# Side-chain swaps in a nanobody against a nucleotidyltransferase family protein

The starting design was a 126-residue nanobody (VHH) that lay across the loops and strands of a nucleotidyltransferase family protein, using all three CDRs and part of its framework.

Target sequence: MNTTLPAPQATRTGLLIGGHALAQLGSSRHTEDVDYLINDPGTREMFLHDEAANVDYINANGHQFFAAVWKAEAGNKTGRATPQSLLELKAFAFVQHCLNRKFQKADDAEYDIKFLVRTFGLKKLKIAPKFLGAGELHEVNRVIASTRV

Starting binder: QVQLVETGGGLVQPGGSLRLSCTASGFTSSGLNMRWVRQAPGKGLEWLSGIRVGSGTTTYADSVKGRFTISRDNAKNTLYLQMNSLQPDDTAVYFCAALVVERPGPPPPVEYKDYWGQGTQVTVSS

The predicted pose of the binder on its target:
């Protein structure tokens, strides 16, 4: 039986997110964690960890919200998520931290949201509202609206 | 250079069992997952099972759940697929694949891609 070997898949670019992405954009909040957004069709796990590099990945294939952010970044070859996508990710994280009673992490996410709003003039979430409940969306929108420019 | 080599294929009767092995070499960057995929004659690729390198978490396609078991020996850098209750429609070339990150570490852009072995033939004949 003859069969053709699969062609190698093209090299894909992951997107730096989280604190290091914010630091590159001028945020003063320090972090040692390195986080990337990728799309790995080989697993549906949302969170992946590379033990050798000590790097965390969010997998777009693991959740519809992250898939929507990944799609919005189509064609981005810079290797870093745009400020709008970083805002979407932080808003989602803020809500998750509040729900899980991770108050220090929620405070960190709030700081990062305010940095993005202030620095880039961002006013609205474009993706996260579809994945948040009304009360959750209200709280994160209050953070955005309260940011003094 | 990353290389994946599958072994353990062969001819087996219906109801029989085989264990496939995939030995990985040349990993100079981090791997995220490994998986088994098959291609029956004249058909497309079918994902069967995957394992996350770090956590060891396993996943299975519904078509093989309960019959196939994926495992990995981290010390030998070897992936296994135990296949039980084989039937003629399991006849295919079985490939090992790995998702590898090429530029891990301090935040430059990260690149990643799949690597594939050459495959091993499994034939289930009544």
């Amino acid at each position: 039986m003859n069969t053709t070997l699969p062609a190698p898949q093209a090299t894909r670019t992951g997107l730096l997110i989280g604190g290091h992405a914010l630091a590159q954009l001028g945020s003063s909040r320090h972090t040692e964690d390195v986080d990337y957004l990728i799309n790995d069709p080989g697993t549906r796990e949302m969170f992946l960890h590379d033990e050798a590099a000590n790097v965390d990945y969010i997998n777009a294939n693991g959740h519809q919200f992250f898939a929507a952010v990944w799609k919005a970044e189509a064609g981005n070859k810079t290797g870093r998520a745009t400020p709008q996508s970083l805002l979407e990710l932080k808003a989602f994280a803020f809500v998750q931290h509040c729900l899980n009673r991770k108050f220090q992490k929620a405070d960190d996410a709030e700081y990062d949201i305010k940095f993005l709003v202030r620095t880039f003039g961002l006013k609205k979430l474009k993706i996260a509202p579809k994945f948040l409940g009304a009360g959750e969306l209200h709280e994160v929108n209050r953070v955005i609206a309260s940011t003094r420019v | 250079q990353v290389q994946l080599v599958e072994t353990g294929g062969g001819l087996v009767q219906p109801g029989g069992s085989l264990r496939l092995s995939c030995t990985a070499s040349g990993f100079t960057s981090s791997g995220l997952n490994m998986r088994w995929v098959r291609q029956a004659p004249g058909k497309g690729l079918e994902w069967l099972s995957g394992i996350r390198v770090g956590s060891g978490t396993t996943t299975y396609a519904d078509s093989v759940k309960g019959r196939f078991t994926i495992s990995r020996d981290n010390a030998k850098n070897t992936l296994y697929l135990q296949m039980n209750s084989l039937q003629p429609d399991d006849t295919a070339v079985y490939f090992c694949a790995a998702l590898v990150v090429e530029r891990p570490g301090p935040p430059p852009p990260v690149e990643y891609k799949d690597y594939w072995g050459q495959g091993t033939q499994v034939t289930v004949s009544s």

Numbering is sequential along each chain and follows no antibody scheme. All structures and binding outcomes here were computed rather than measured.

In CDR3, binder V110 and Y112 paired backbone to backbone with target G14 and R12, respectively. In CDR1, S30 and N33 hydrogen-bonded to target D50 and D40, while R52 in CDR2 formed a salt bridge with target E45. Framework residues L45, F95 and W116 gathered around target P6.

Each candidate was made from the best design so far, called the reference, and compared with it. All swaps were on the binder.

## 1. R103L/P107G

In CDR3, R103 had no lasting target contact, and P107 rested against target H20 in a helix. The call for R103L/P107G was that predicted binding went down, so the starting design stayed. No reliable pose emerged, leaving no contacts to explain the loss.

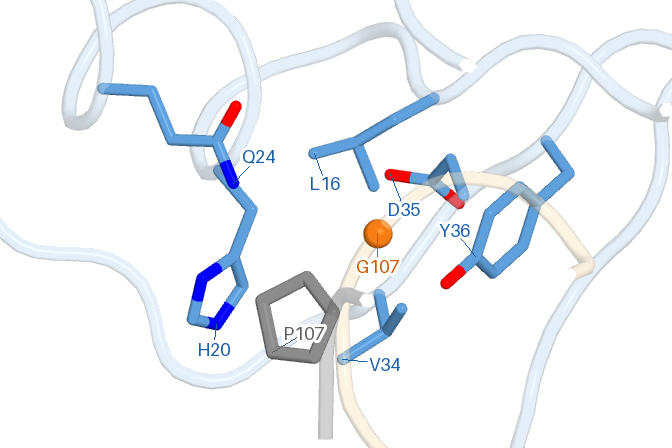
P107G overlaid on the earlier pose near target H20, V34 and Y36, with the old side chain gray, the new residue orange and target residues blue. Only one of the repeated predictions is pictured each time, with dashes for its possible hydrogen bonds; the text goes by what most predictions agree on, which may be fewer bonds.

## 2. L32V/V101I

L32 in CDR1 and V101 in CDR3 both leaned on target Y57, a strand residue. This pair of swaps was predicted to underperform the reference. The binder could not be placed with confidence. Both positions stayed hydrophobic, so shape may matter around that ring.

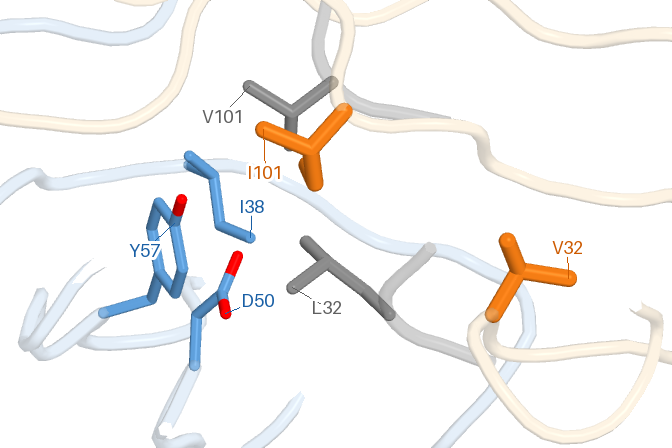
L32V/V101I beside target I38, D50 and Y57.

## 3. N33R/G105I

N33 hydrogen-bonded to target D40, while G105 in CDR3 grazed target Y36, A53 and V55. With N33R/G105I, modelled affinity decreased, and the pose was uncertain. Arginine can pair with aspartate, but the added bulk at either position may have been hard to fit.

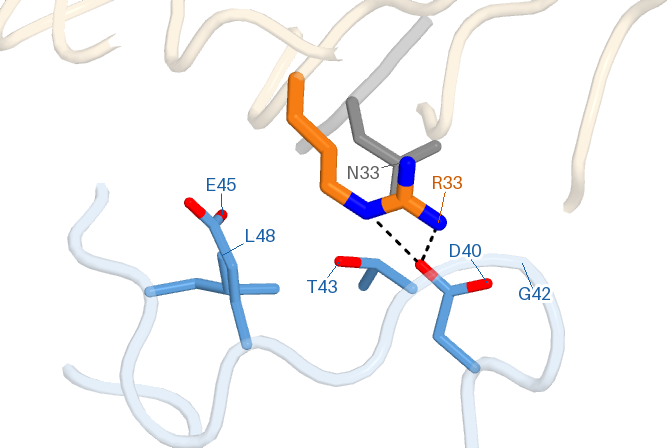
N33R near target D40, E45 and L48.

## 4. P107G/D114T

P107 touched target H20, and D114, later in CDR3, lay against target Q9 and formed a salt bridge with target R12. The swaps were predicted to be strongly affinity-enhancing, and this candidate became the reference.

The G107 backbone hydrogen-bonded to target Y36, while T114 bonded to target D40 and rested on target P41. Binder R35 gained a salt bridge to target D40, and both R35 and framework W47 reached target T43. The original hydrogen bonds from binder S30 and N33 disappeared, as did the R52 salt bridge. A neutral hydroxyl probably suits the acidic neighborhood of target D40 better than a carboxylate, although neither swap was tested alone.

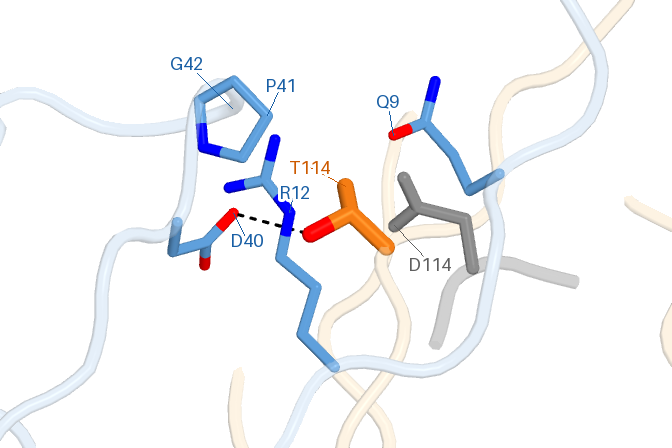
D114T among target Q9, R12, D40 and P41.

## 5. G54R/S55G

In CDR2, G54 brushed target E51, and S55 lay against that loop residue and hydrogen-bonded to it. After G54R/S55G, predicted affinity was much lower.

R54 only skimmed target A52, and G55 made no lasting contact. Binder R52 regained its salt bridge to target E45, but W47 and T59 lost their contacts with that glutamate. Losing the serine hydroxyl may have unsettled CDR2, with little help from the new arginine.

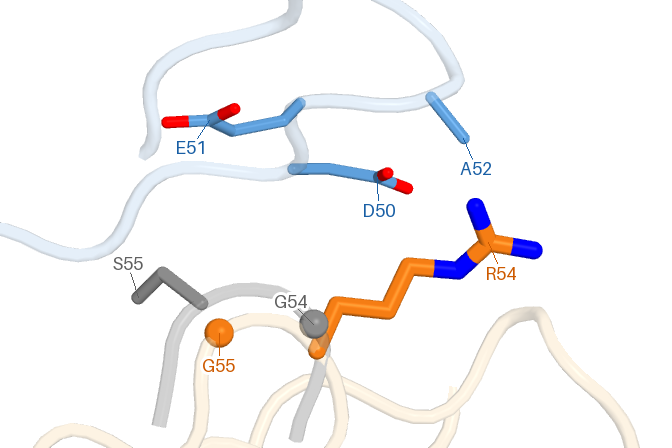
G54R/S55G beside target D50, E51 and A52.

## 6. R52T/T59F

R52 hydrogen-bonded to the backbone of target F47, and T59, also in CDR2, to target E45. Following R52T/T59F, computed binding was sharply reduced. No dependable pose was found, but phenylalanine cannot replace a hydroxyl's bond to glutamate, which may have contributed.

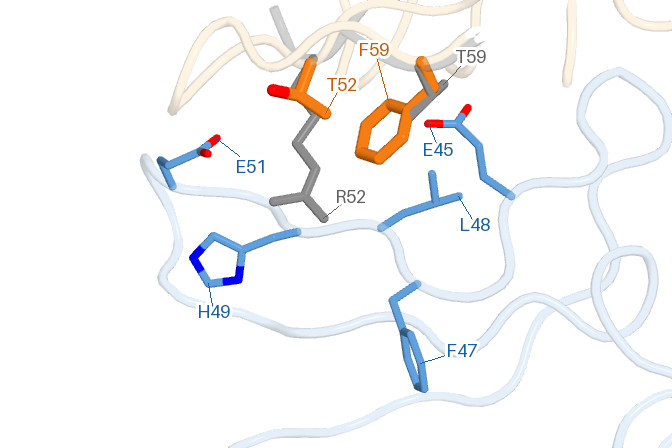
R52T/T59F overlaid on the earlier pose, near target E45, F47 and E51.

## 7. L99F/Y112H

L99 in CDR3 sat against target D40. Y112 nestled among target R12, T13, G14, I38, N39 and W70, hydrogen-bonding to the N39 backbone. The call here was that predicted binding went far down. The placement was unresolved; histidine may have been too short for the tyrosine's site, or phenylalanine too bulky for the leucine's.

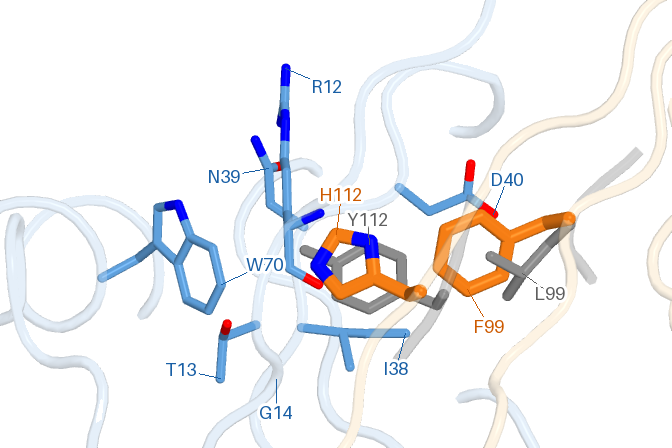
L99F/Y112H with target R12, I38, N39, D40 and W70.

## 8. R52P/Y112R

R52 held the backbone of target F47, while Y112 spanned the target loops carrying R12 and N39. This candidate was predicted to underperform the reference badly, and it gave no trustworthy pose. Proline could have distorted CDR2, and a flexible, charged arginine was probably a poor substitute for the ring.

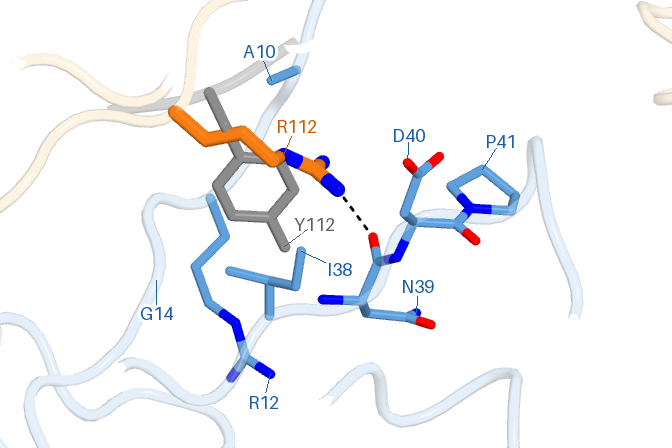
Y112R near target R12, G14, I38 and N39.

## 9. G54S/E102D

G54 made only glancing contact with target E51, and E102 in CDR3 had no regular partner on the target. With G54S/E102D, modelled affinity increased, and both swaps entered the reference.

S54 hydrogen-bonded to both the backbone and the side chain of target E51, while D102 stayed out of contact. That makes the serine, a small donor beside an acidic loop, the likelier contributor, though the pair was not separated.

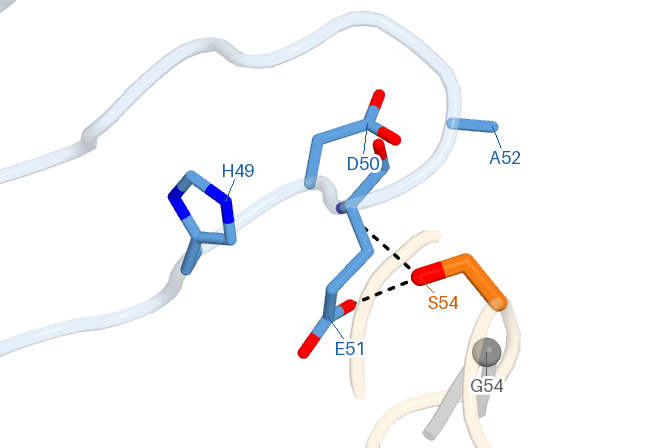
G54S beside target H49, D50, E51 and A52.

## 10. R35L/L99W

R35 in CDR1 formed a salt bridge with target D40 and bonded to the backbone of target G42, while L99 touched target I38 and D40. The swaps were predicted to be severely affinity-reducing. No convincing pose remained. Removing the aspartate's charge partner while adding a large indole nearby plausibly disrupted this patch.

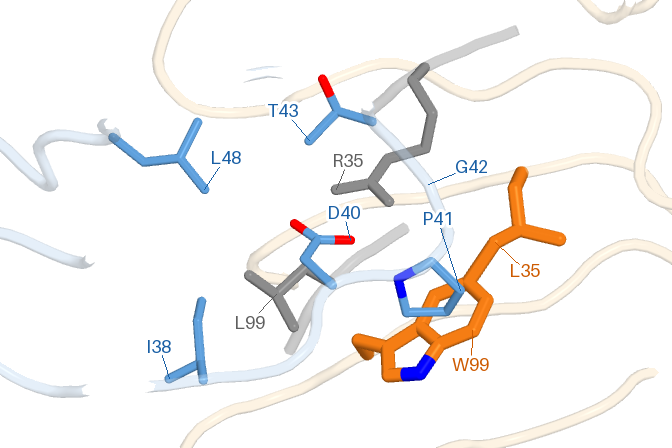
R35L/L99W around target I38, D40, G42 and T43.

## 11. E111D/Y112H

E111 lay on target T11, and neighboring Y112 occupied its site between target R12 and N39. After E111D/Y112H, expected affinity was much lower, with no settled pose. Histidine had now fared poorly alongside different partner swaps, which suggests a need for tyrosine without proving it.

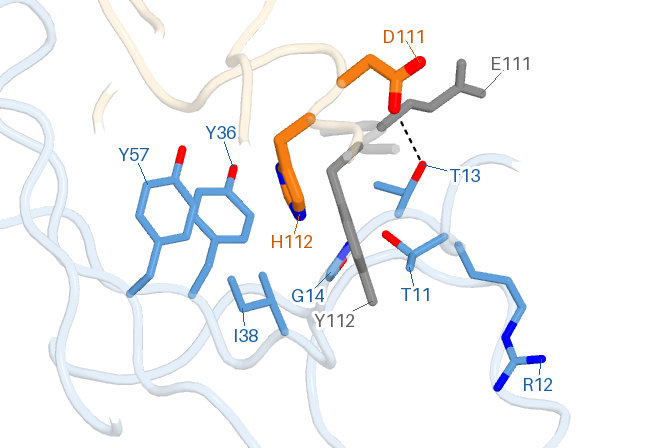
E111D/Y112H near target T11, R12, G14 and I38.

## 12. T57V/Y112F

T57 in CDR2 grazed target E51, and Y112 hydrogen-bonded to the backbone of target N39. Following T57V/Y112F, predicted binding was greatly reduced.

F112 kept the ring's packing and the backbone pairing with target R12, but lost the bond to target N39. V57 had no lasting contact, and binder N33, W47 and S54 also shed interactions. The missing tyrosine hydroxyl is a plausible cause, though T57V may share the blame.

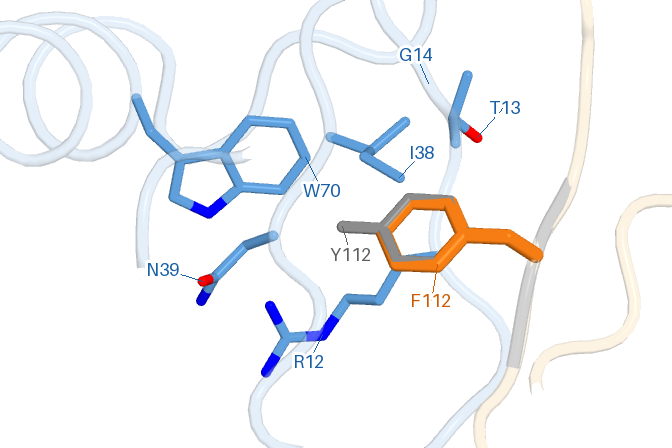
Y112F among target R12, I38, N39 and W70.

## 13. L32H/P106M

L32 rested on target D50 and Y57, and P106 in CDR3 on target H20 and V34. The call for this pair was that computed binding went down.

H32 lost steady contact, and M106 merely brushed target Y36. Binder R52 recovered its bond to target F47, but N33 and S54 gave up contacts. Poorer packing at both swapped positions probably outweighed that gain.

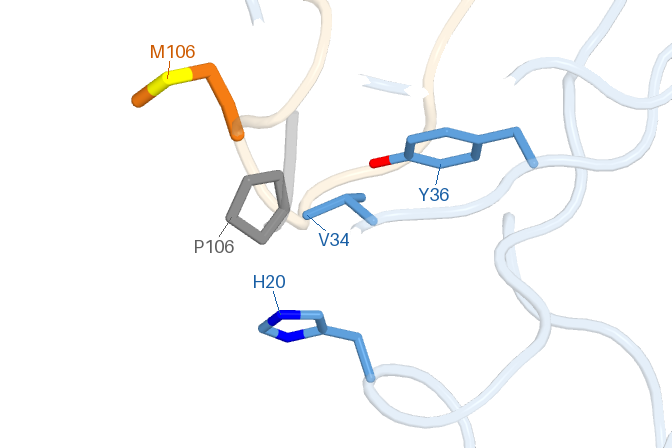
P106M beside target H20, V34 and Y36.

## 14. S54G/T114D

S54 hydrogen-bonded to target E51, and T114 to target D40; the swaps restored both starting residues. The candidate was predicted to fall far short of the reference and could not be placed reliably. Since glycine at 54 had been tolerated in candidate 4, repulsion between binder D114 and target D40 is the stronger suspect.

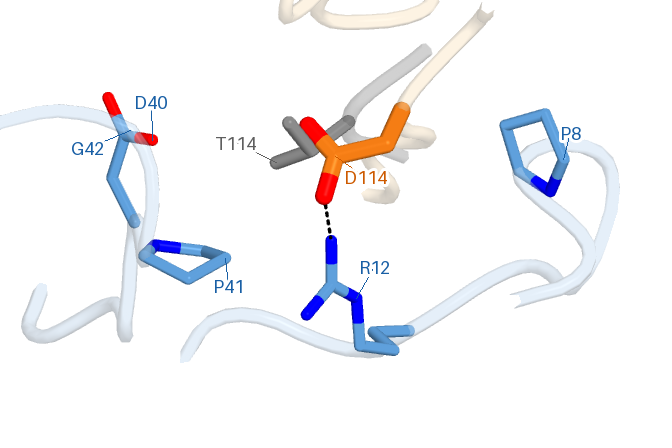
T114D near target R12, D40 and P41.

## 15. R52V/S54Y

In this reference, R52 formed a salt bridge with target E51, which S54 also hydrogen-bonded. With R52V/S54Y, modelled affinity decreased.

V52 settled against target E45 and L48, and Y54 against target H49 and E51, while binder R35 and W47 lost interactions with target T43. The new packing apparently did not repay the lost polar bonds on this acidic surface.

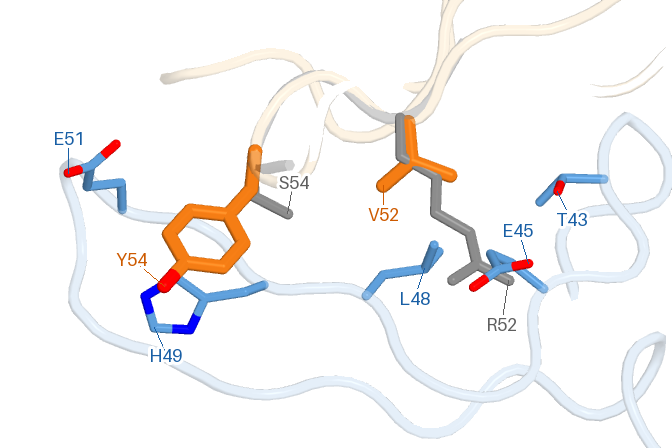
R52V/S54Y near target E45, L48, H49 and E51, with the old binder overlaid on the new pose.

## 16. P106Q/Y112D

P106 touched target H20 and V34, and the neighbors of Y112 included target I38 and W70. The prediction marked these swaps as strongly affinity-reducing, with no clear pose. Both put more polar groups at packing positions, and aspartate would probably be costly to bury where the ring had been.

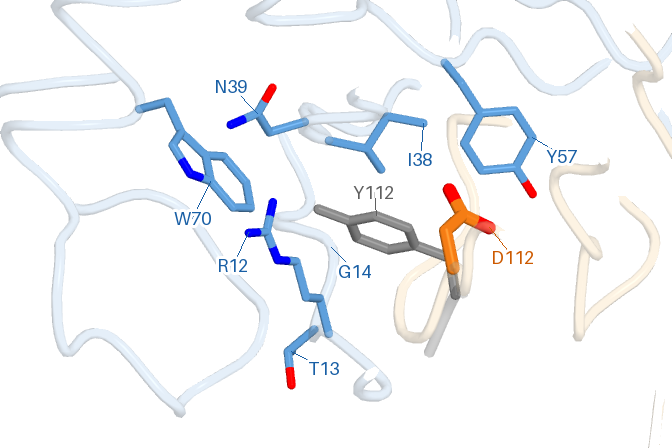
Y112D overlaid on the earlier pose, among target R12, I38, N39 and W70.

## 17. N33P/L99I

N33 now leaned on target L48, and L99 on target I38 and D40. After N33P/L99I, predicted affinity was far lower. The pose was too uncertain to show why. Proline removes a backbone donor and isoleucine branches closer to the backbone, so either could have altered the local shape.

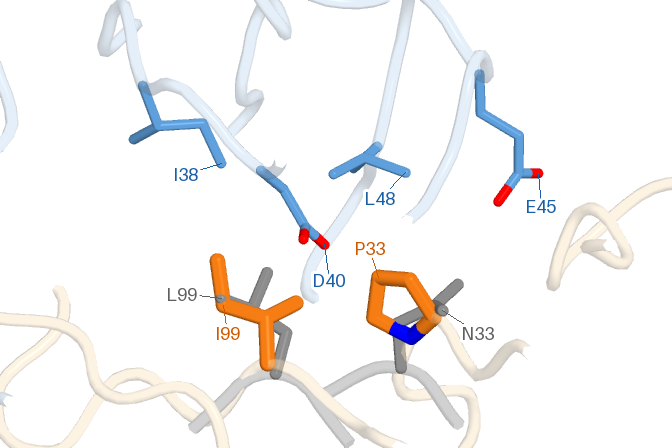
N33P/L99I beside target I38, D40 and L48.

## 18. Y112S/T114H

Y112 reached across to target N39, while T114 bonded to target D40 and touched target P41. Following Y112S/T114H, computed binding was steeply reduced, and no credible placement emerged. Serine probably left the aromatic site largely empty, and histidine may have crowded the adjacent target loop.

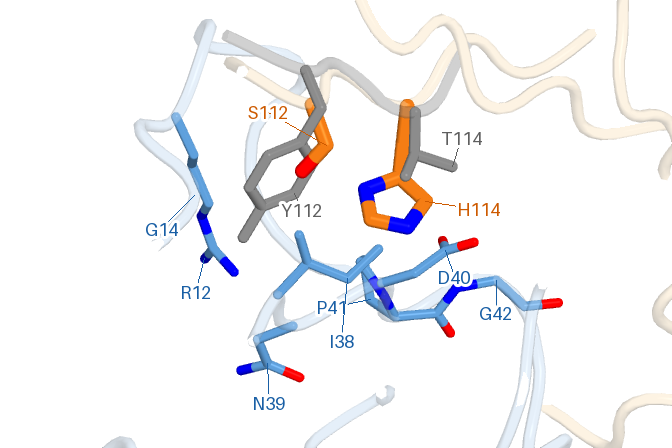
Y112S/T114H overlaid on the earlier pose, near target R12, N39, D40 and P41.

## The resulting design and what the target wants

The best design was candidate 9, carrying G54S/E102D/P107G/D114T. It was predicted to bind far better than the start, with moderate confidence in the modelled interface.

Final binder: QVQLVETGGGLVQPGGSLRLSCTASGFTSSGLNMRWVRQAPGKGLEWLSGIRVSSGTTTYADSVKGRFTISRDNAKNTLYLQMNSLQPDDTAVYFCAALVVDRPGPGPPVEYKTYWGQGTQVTVSS

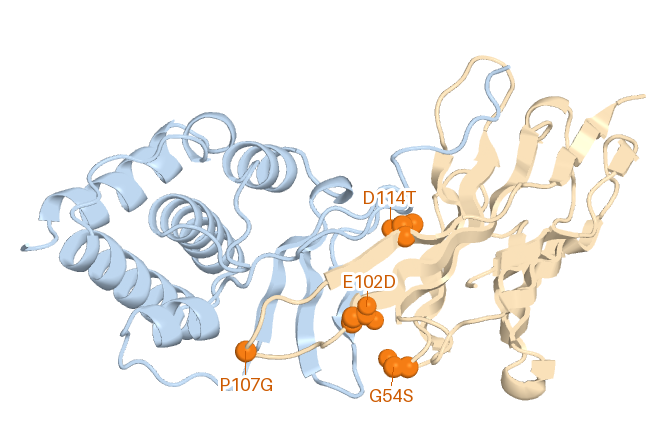
The whole final complex, with the target pale blue, the binder pale orange and side chains that differ from the start as orange spheres.

The predictions favor a CDR3 that pairs its backbone with target R12 and G14 and keeps tyrosine at binder 112, supplying both a ring and a hydroxyl. Every candidate that replaced it fared far worse, although each carried a second swap.

Around target D40, they favor a positive R35, a leucine at 99 and a small neutral donor such as T114 on the binder. At target E51, they favor binder R52 with serines at 54 and 55. Binder L32 and V101 supply compact hydrophobic packing on target Y57, as P106 does on target H20 and V34, while the untested framework contacts cover target L5, P6 and T43 to E45.

The predictions argue against an acid at binder 114, trading polar partners of the target's carboxylates for hydrophobic groups, and proline at binder 33 or 52. Because all swaps came in pairs, these single-position preferences remain inferences.